# An antibody Fv against a DUF192 protein

Our target is a DUF192 domain-containing protein from Enterobacterales, and the sequence may cover just one domain of it.

Target sequence: MKKTLLSLTLLATTCQASAQPCTVIFENGQLITLPAAVTQADQVKGLSGDNHNTGLILAWNTAEPRAVWMKNTPNPLTAAFISANGVIQSVQDMQPNSDTAHSSLHPTIAIIEMRTEKFKQFKLSKGDKVISSQCFPLK

Starting Fv: VH: QVHLQQSGAELMKPGASVKISCKATGYTLADHLMEWVKQRPGHGLEWLGEILLAARYIHYNEKFKGKATFTTDTSSNTAYMQLSSLTSEDSAVYYCSRIDGSTGVDYWGQGTSVTVSS VL: DIVMTQATPSIPVTPGESVSISCRSNKSLEDSNGNIYLYWFLQRPGQSPRLLIFRNSDRASGVPDRFSGSGSGTAFTLRISRVEAADVGIYFCLQDLNFTETFGAGTKLELK

Co-folded model of the target and the binder:
């Protein structure tokens, strides 16, 4: 209802693009809060280089074929590919610094990336379902 | 078994355009990052940019924006680089390459010589 | 833009000698985690370039251990122990920080 000065300040201090936290809630009760990458520039940069202490949610308004990569990304990451209905379609482990694209199996509305050891703590796998998201629509 | 085969030498007039091909065998080109490199005698190597089609990613060296254009034909597993508005400064050997930063394995095309003369 | 400088255009060597090739950048090539985005290539006469060293100190596949990379910040060195005739060619450094890549001008290694 009201724009807050704090919300504008957070947008200015988290990255060049507006990287607002996005909370995703799964049907199994797991809750993940990570920065959202919604611009191509933020999505290309991903978790490379100096971006080192969090995961990232790549988010779109429409489901399409998507891919992620590991250029200049020195830590092992896991990507969960989320379909428009909120279902995790695949979970892919990604090797540091690989030149290989990791592609979705089906049209994808969001990708959750994080350190592989951290991802294991959420006990998420193919078939688990998002029931709420702050940064991408669910059908 | 991975191989990058480039098209043959080109003799071009100033102001024309040329399209260089780089055919990949042994892997799916669209799934891996590809680099384009220019080599002029006396100027060493210059990076033109890179493309990863599966990620819809293309990044051009600012110096070559509007000069070079990268495209890919997935049906033939072939990458293309087009040079527009050719000048004598475009006379060079052009390479396509793939470098895997995780394994330290690299692949290079054999190079395509472009000569621009009046 | 990050500028890469190889101040020495040519180094004559005798087989069996050790040689060092220098490369400097105008900005640090380290990220805050200590990763270094510096690469070395060899181009032998009439051939395409070939990767020697990636990420400053890691040898590429098939590269003998007499090649080693070192350095930090803005100053980097490729060392070749016991130079052989097959090592003749031009050595280029490359930086790949921030997804824009820049080569040094090259250093030619030639036998006396």
């Amino acid at each position: 209802m009201k724009k807050t000065l704090l919300s504008l300040t957070l947008l200015a201090t988290t990255c060049q693009a507006s990287a607002q936290p996005c909370t995703v809630i799964f049907e199994n009760g797991q809750l993940i809060t990570l920065p959202a990458a919604v611009t191509q520039a933020d999505q290309v940069k991903g978790l490379s280089g100096d971006n080192h202490n969090t995961g990232l949610i790549l988010a779109w308004n429409t489901a399409e074929p998507r891919a992620v990569w590991m250029k200049n990304t020195p830590n092992p990451l896991t990507a969960a590919f989320i379909s428009a209905n909120g279902v995790i379609q695949s979970v892919q482990d990604m090797q540091p610094n690989s030149d290989t694209a990791h592609s979705s199996l089906h049209p994808t509305i969001a990708i959750i990336e994080m350190r592989t050891e951290k991802f294991k703590q959420f006990k998420l796998s193919k078939g688990d379902k998002v029931i709420s998201s702050q940064c991408f629509p669910l059908k | 078994q991975v191989h990058l085969q480039q098209s043959g030498a080109e003799l071009m007039k100033p102001g024309a355009s040329v399209k260089i091909s780089c055919k990949a065998t042994g892997y799916t080109l669209a799934d891996h990052l590809m680099e384009w490199v220019k080599q002029r005698p006396g100027h060493g190597l210059e990076w033109l940019g890179e493309i990863l089609l599966a990620a819809r990613y293309i990044h051009y060296n600012e110096k070559f924006k509007g000069k070079a254009t990268f495209t890919t034909d997935t049906s033939s597993n072939t990458a293309y680089m087009q040079l527009s508005s050719l000048t004598s400064e475009d006379s060079a050997v052009y390479y396509c390459s793939r470098i895997d930063g995780s394994t330290g394995v690299d692949y290079w095309g054999q190079g395509t010589s472009v000569t621009v003369s009046s | 833009d990050i500028v890469m400088t190889q101040a020495t255009p040519s180094i004559p060597v005798t087989p069996g000698e050790s040689v060092s090739i220098s490369c400097r950048s105008n900005k640090s090539l380290e990220d805050s985690n200590g990763n270094i985005y510096l690469y070395w290539f060899l181009q032998r006469p009439g051939q395409s370039p070939r990767l020697l060293i990636f990420r400053n100190s890691d040898r590429a596949s098939g590269v003998p251990d007499r090649f080693s990379g070192s350095g930090s910040g803005t100053a980097f060195t490729l060392r070749i122990s016991r130079v052989e005739a097959a090592d003749v060619g031009i050595y280029f450094c490359l930086q790949d920080l921030n997804f824009t890549e820049t080569f040094g001008a090259g250093t030619k290694l030639e036998l006396k």

The site is mostly loop. One stretch, E64 to P74, carries the aromatic W69 and the positively charged K71. Another, Q95 to S103, offers backbone for hydrogen bonding and the acidic D99. Alongside lie the helical residues Q40, V44 and K45, and a short loop from S48 to N51.

Heavy- and light-chain residues carry the prefixes H: and L:, and target residues have none. Numbering runs sequentially along each chain, without an antibody numbering scheme. We compare each mutant with the template, the best design up to that point. All structures and effects here are computed, by comparing predicted interfaces, and none is measured.

## CDR-H2, CDR-H3 and their neighbours

We begin with H:L52M, H:Y57M and H:D100H together, and the predicted effect is strongly negative. In the template, H:L52 lies against W69 and A101, H:Y57 against V44 and W69, and H:D100 against D99. The mutant cannot be placed reliably on the target, so we have no new contacts to inspect. Flexible methionines may fit around W69 less well, but we cannot single out any mutation.

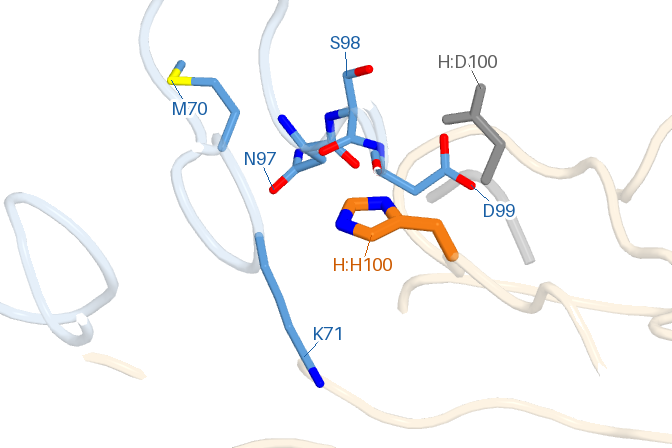
H:D100H, laid onto the template's pose near K71, N97, S98 and D99, with the old side chain gray, the new one orange and target residues blue. Dashes in these pictures mark polar contacts in a single prediction; only those that persist from model to model count as bonds in the text.

Next come H:S102H and L:R55Y, and predicted binding is improved. The serine touches N97 and S98 and makes a backbone hydrogen bond with N97. The larger histidine keeps that bond, lies along Q95, P96 and S98, and hydrogen-bonds to the P96 backbone. Next door, H:G101 gains a backbone bond to N97. The tyrosine preserves the arginine's contacts with N97 and adds a hydrogen bond to N72. Both rings can offer surface and polar groups to these loops, so either could contribute. This mutant becomes the template.

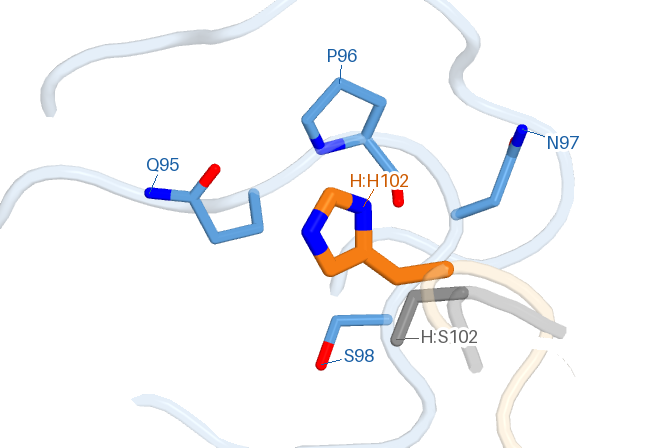
H:S102H beside Q95, P96, N97 and S98.

With H:A30K, predicted binding is unchanged. Neither alanine nor lysine makes lasting contact with the target, which probably explains the indifference. Elsewhere L:D31 loses its contact with G49, at no apparent cost. We keep the template.

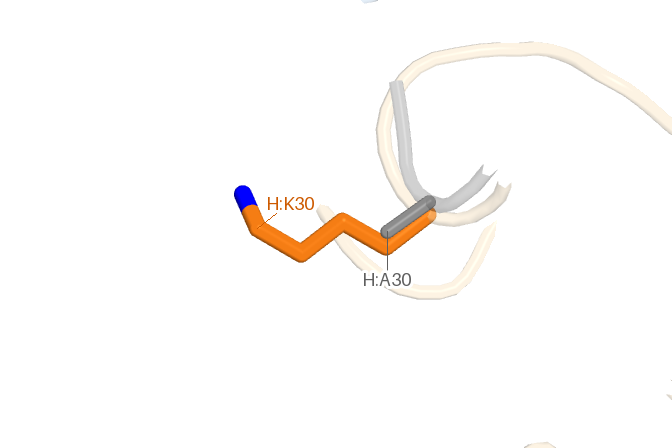
H:A30K, with no target residue close enough to draw.

For H:A55M, the predicted effect is positive. Alanine only grazes A67, whereas methionine reaches across A67, V68 and W69. A long nonpolar side chain plausibly covers hydrophobic surface that a methyl group leaves exposed, and the gain comes even though H:H32 loses contact with D99. We carry the methionine forward.

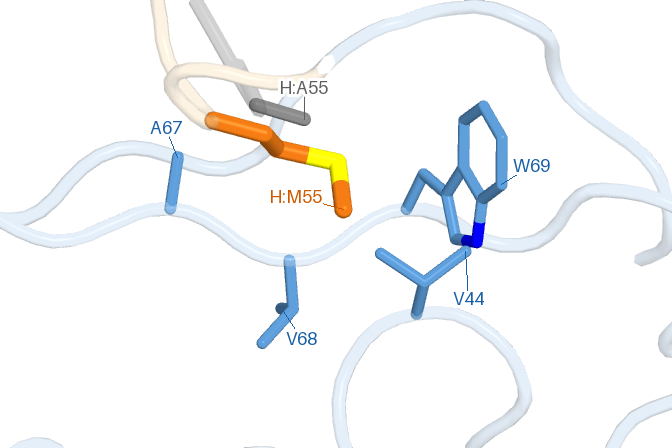
H:A55M among V44, A67, V68 and W69.

## Around K71, N72 and D99

Now we combine H:D31N, H:D100N and L:E101R. Predicted binding is greatly reduced. Position H:31 keeps its backbone bond to A101. H:D100, which rests against D99 and hydrogen-bonds to its backbone, becomes an asparagine that hardly reaches it, and the backbone bonds from H:L33 to D99 and H:G101 to N97 disappear. Meanwhile, the salt bridge from L:E101 to K71 gives way to two positive charges side by side. Repulsion and a loosened hold on the D99 loop are both plausible causes. The template stays.

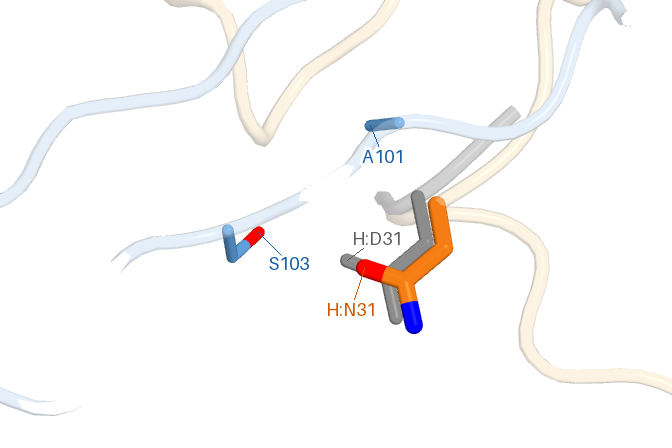
H:D31N near A101 and S103.

The following mutant carries L:E30V, L:N35S and L:Y55R, and predicted binding is improved. Position L:30 has no stable contact either way, and the serine touches P74 less than the asparagine does. The restored arginine still lies against N97, without the tyrosine's hydrogen bonds. Nearby, L:N33 picks up contact with P74 while giving up a hydrogen bond to N51, and L:Y37 bonds to the N72 backbone. CDR-L1 may be settling differently, but these contacts do not clearly explain the gain. The tyrosine at L:55 is evidently dispensable in this combination, which becomes our template.

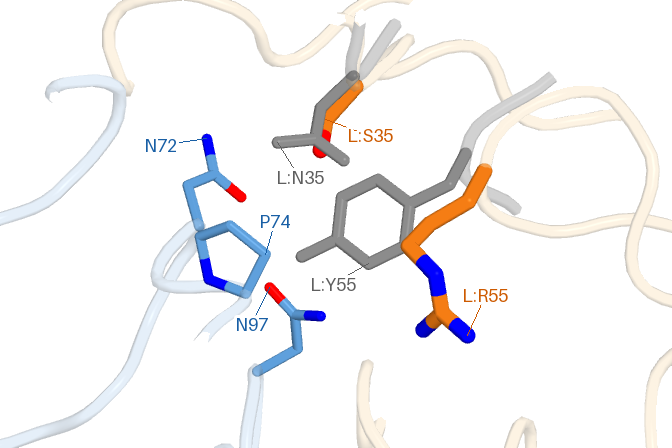
L:Y55R and L:N35S near N72, P74 and N97.

What about H:E50I with L:D31L? The predicted effect is negative. Isoleucine still touches K71 but cannot make the glutamate's salt bridge. Leucine extends the contact at L:31 from G49 to D50, and L:Y37 gains contacts with N97. The likeliest reading is that these additions do not pay for the lost charge pair, although neither mutation is tested alone. We leave both behind.

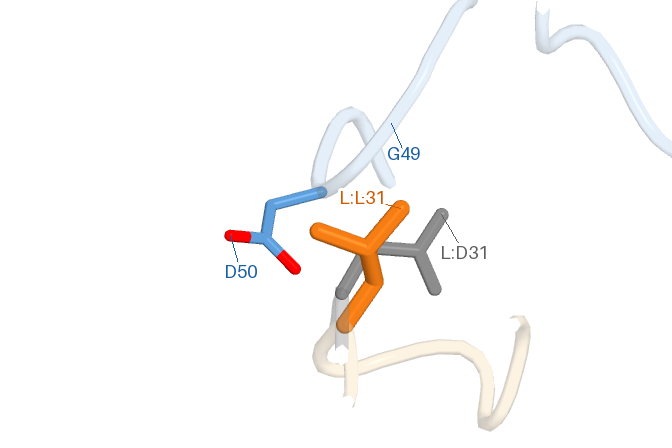
L:D31L beside G49 and D50.

Pairing H:D31E with H:D100W has a strongly negative predicted effect. The backbone bond from H:31 to A101 survives. Tryptophan still touches D99, but the aspartate's hydrogen bond is gone. H:R98 also loses its salt bridge to D99, and H:H102 loses its contact with Q95 and its bond to P96. The bulky ring may be disturbing how CDR-H3 sits. The template stands.

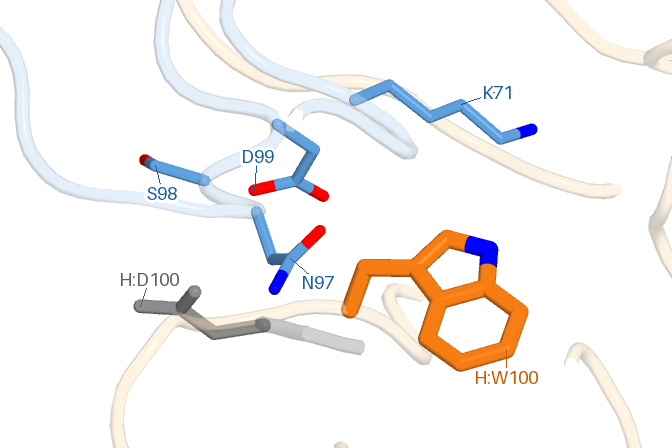
H:D100W near K71, N97, S98 and D99.

## CDR-H1 and the light-chain rim

With H:D31N, L:D58N and L:L97Y, predicted binding is unchanged, and we keep the template. H:31 again bonds to A101 through its backbone, L:58 stays clear of the target, and L:97 only brushes N72 before and after. Since H:D31N is tolerated here, the earlier loss with it more likely comes from H:D100N or L:E101R. Notice, too, that H:R98 and H:D100 lose their bonds to D99 at no evident cost, so those bonds alone are unlikely to explain the earlier drops.

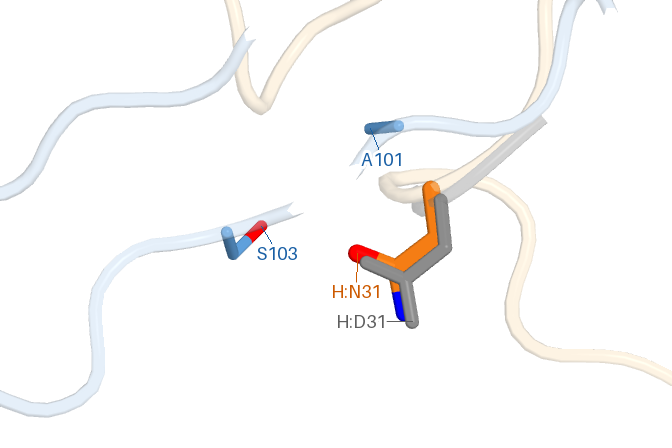
H:D31N next to A101 and S103.

Introducing H:L33M and H:E35M reduces predicted binding. The leucine touches W69 and K71 and makes a backbone bond with D99, while methionine retains only the W69 contact. At H:35, a faint contact with K71 vanishes along with the negative charge. Either a poorer fit or a less acidic setting for the lysine could be responsible. Neither mutation is kept.

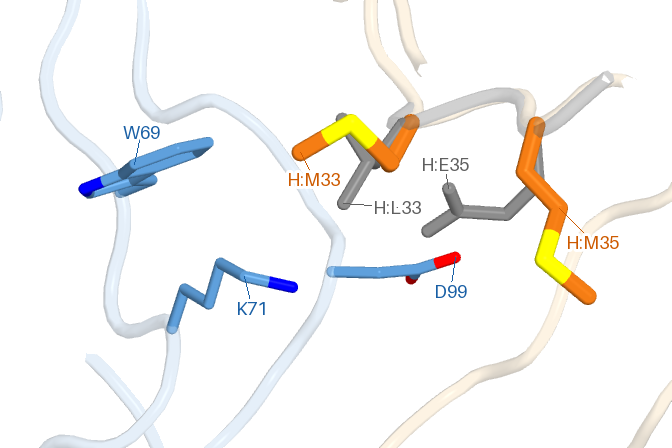
H:L33M and H:E35M around W69, K71 and D99.

Here is L:L97Y alone, and its predicted effect is neutral. Tyrosine skims N72 just as leucine does, so the ring seems to find little to engage. Hydrogen bonds from H:R56 to P65 and from H:D100 to D99 drop out without altering the outcome. The leucine stays.

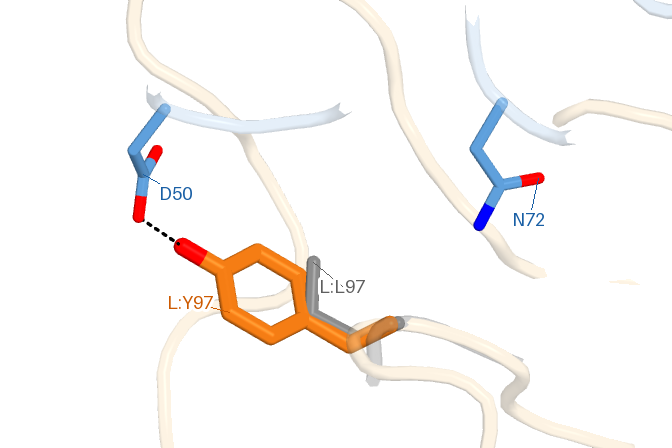
L:L97Y near D50 and N72.

Predicted binding is also unchanged for H:I99L, L:N33S and L:L97R together. Position H:99 remains marginally in touch with D99. The shorter serine gives up the asparagine's hold on N51 and most of its contact with P74, while the arginine forms a new salt bridge with D50. Gain and loss may cancel, or both may matter little at this edge of the site. We stay with the template.

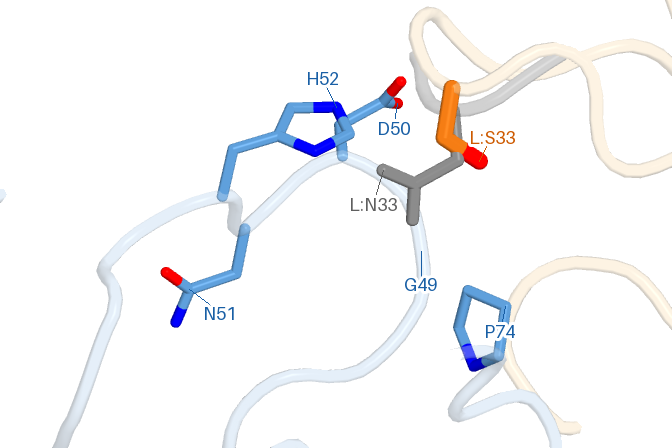
L:N33S near G49, D50, N51 and P74.

## The W69 patch and the adjoining loop

We turn to H:Y57P with L:F99L, where the predicted effect is strongly negative. In the template, both aromatic rings lie against V44 and W69, and L:F99 also reaches K71 and N72. The mutant yields no trustworthy bound arrangement, so any explanation is tentative. Removing both rings may strip away too much nonpolar contact, and proline may distort CDR-H2. We discard the pair.

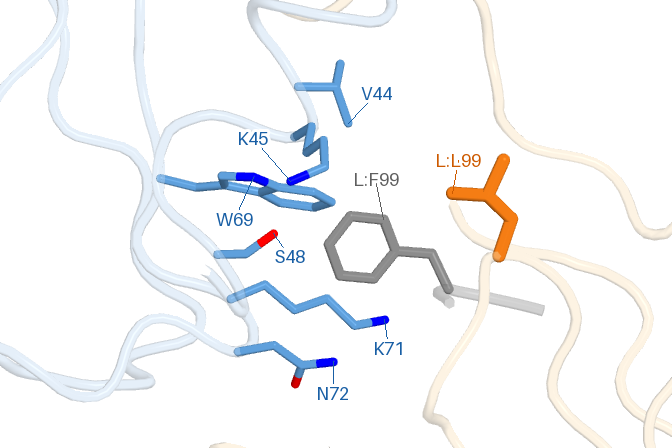
L:F99L, laid onto the template's pose near V44, W69, K71 and N72.

On its own, H:Y57A reduces predicted binding. Alanine still touches V44 but no longer reaches W69. H:H59 picks up contact with the tryptophan, while L:F99 loses V44 and N72 and gains K45. The tyrosine ring therefore seems to cover W69 and help organise the surrounding contacts, and we retain it.

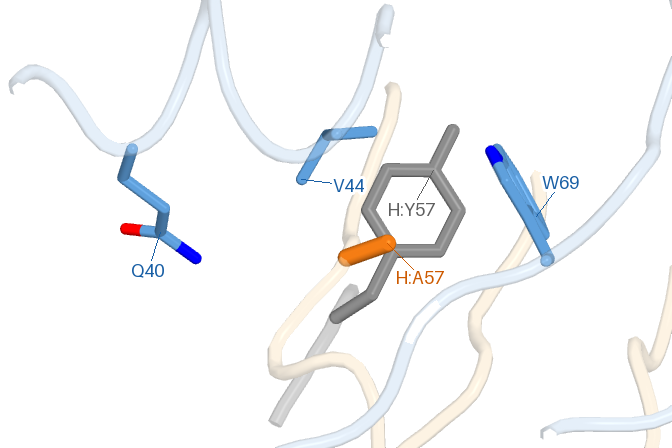
H:Y57A near Q40, V44 and W69.

Combine H:D100Y with L:D96S, and predicted binding is sharply reduced. Tyrosine touches D99 without the aspartate's hydrogen bond, and H:H102 loses its P96 contact and its backbone bond to N97. Serine keeps the backbone bond from L:96 to N72 but forfeits the salt bridge to K71. A shifted CDR-H3 and a lost charge partner could each contribute. The template stays.

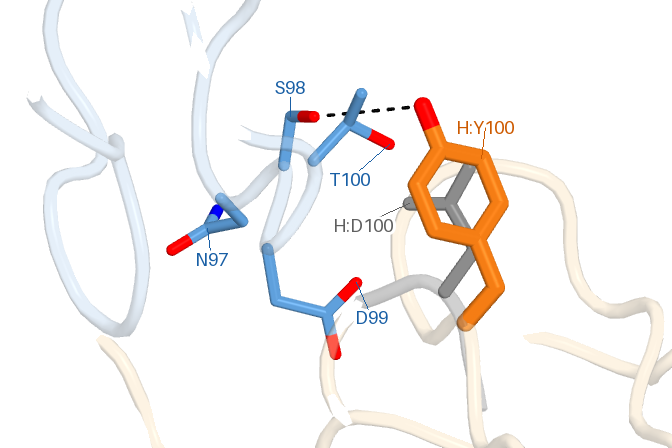
H:D100Y beside N97, S98, D99 and T100.

For H:M55E, the predicted effect is strongly negative, and the methionine remains. In the template it nestles among V44, A67, V68 and W69, whereas glutamate manages only a hydrogen bond to the V68 backbone. The two are similar in length, which suggests that this patch needs nonpolar character as well as reach.

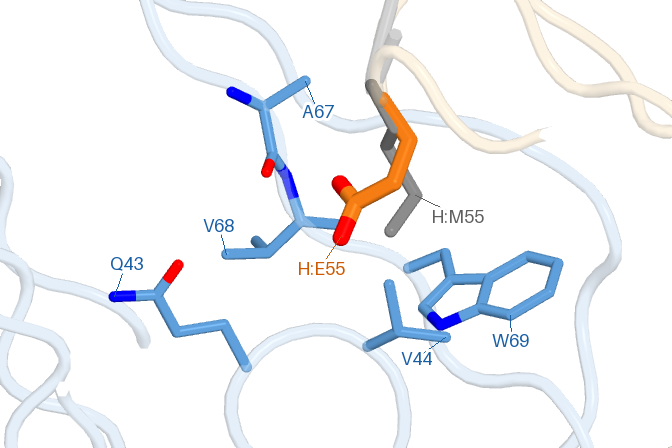
H:M55E among V44, A67, V68 and W69.

## What this target wants

The best design overall carries H:A55M, H:S102H, L:E30V and L:N35S, with L:55 back at its original arginine. Its interface is modelled with confidence, and predicted binding is greatly improved over the start.

Final Fv: VH: QVHLQQSGAELMKPGASVKISCKATGYTLADHLMEWVKQRPGHGLEWLGEILLAMRYIHYNEKFKGKATFTTDTSSNTAYMQLSSLTSEDSAVYYCSRIDGHTGVDYWGQGTSVTVSS VL: DIVMTQATPSIPVTPGESVSISCRSNKSLVDSNGSIYLYWFLQRPGQSPRLLIFRNSDRASGVPDRFSGSGSGTAFTLRISRVEAADVGIYFCLQDLNFTETFGAGTKLELK

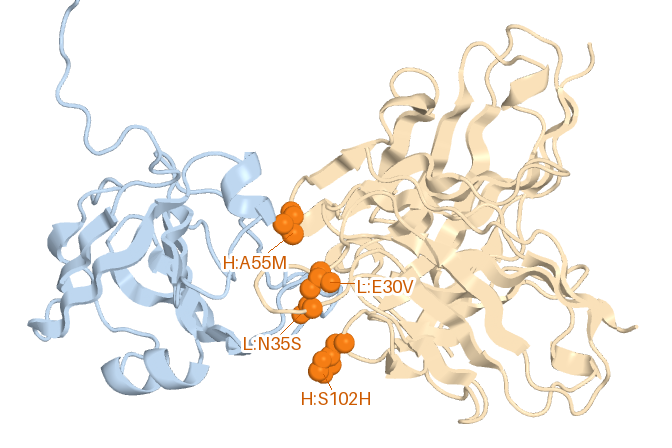
The final complex, with the target pale blue, the binder pale orange and side chains that differ from the start as orange spheres.

First, the predictions favor nonpolar cover over V44 and W69. Single mutations support methionine at H:55 and tyrosine at H:57. H:L33, H:L52 and L:F99 complete that cover, though they are only tested in combination.

Second, they favor acidic partners for K71 at H:50, L:96 and L:101. Every mutant that removes one has reduced predicted binding, always alongside other mutations.

Third, they favor a CDR-H3 that follows the Q95 to D99 loop, with backbone hydrogen bonds to N97, histidine at H:102 and aspartate at H:100. That aspartate sits near a like charge, yet every mutant replacing it fares far worse, whether with histidine, asparagine, tryptophan or tyrosine. None isolates it, so its importance remains an inference.

The predictions leave more freedom at H:30, L:58 and L:97. They argue against an acidic side chain at H:55, trimming the aromatic rings around W69, and placing a positive or nonpolar residue where an acid meets K71.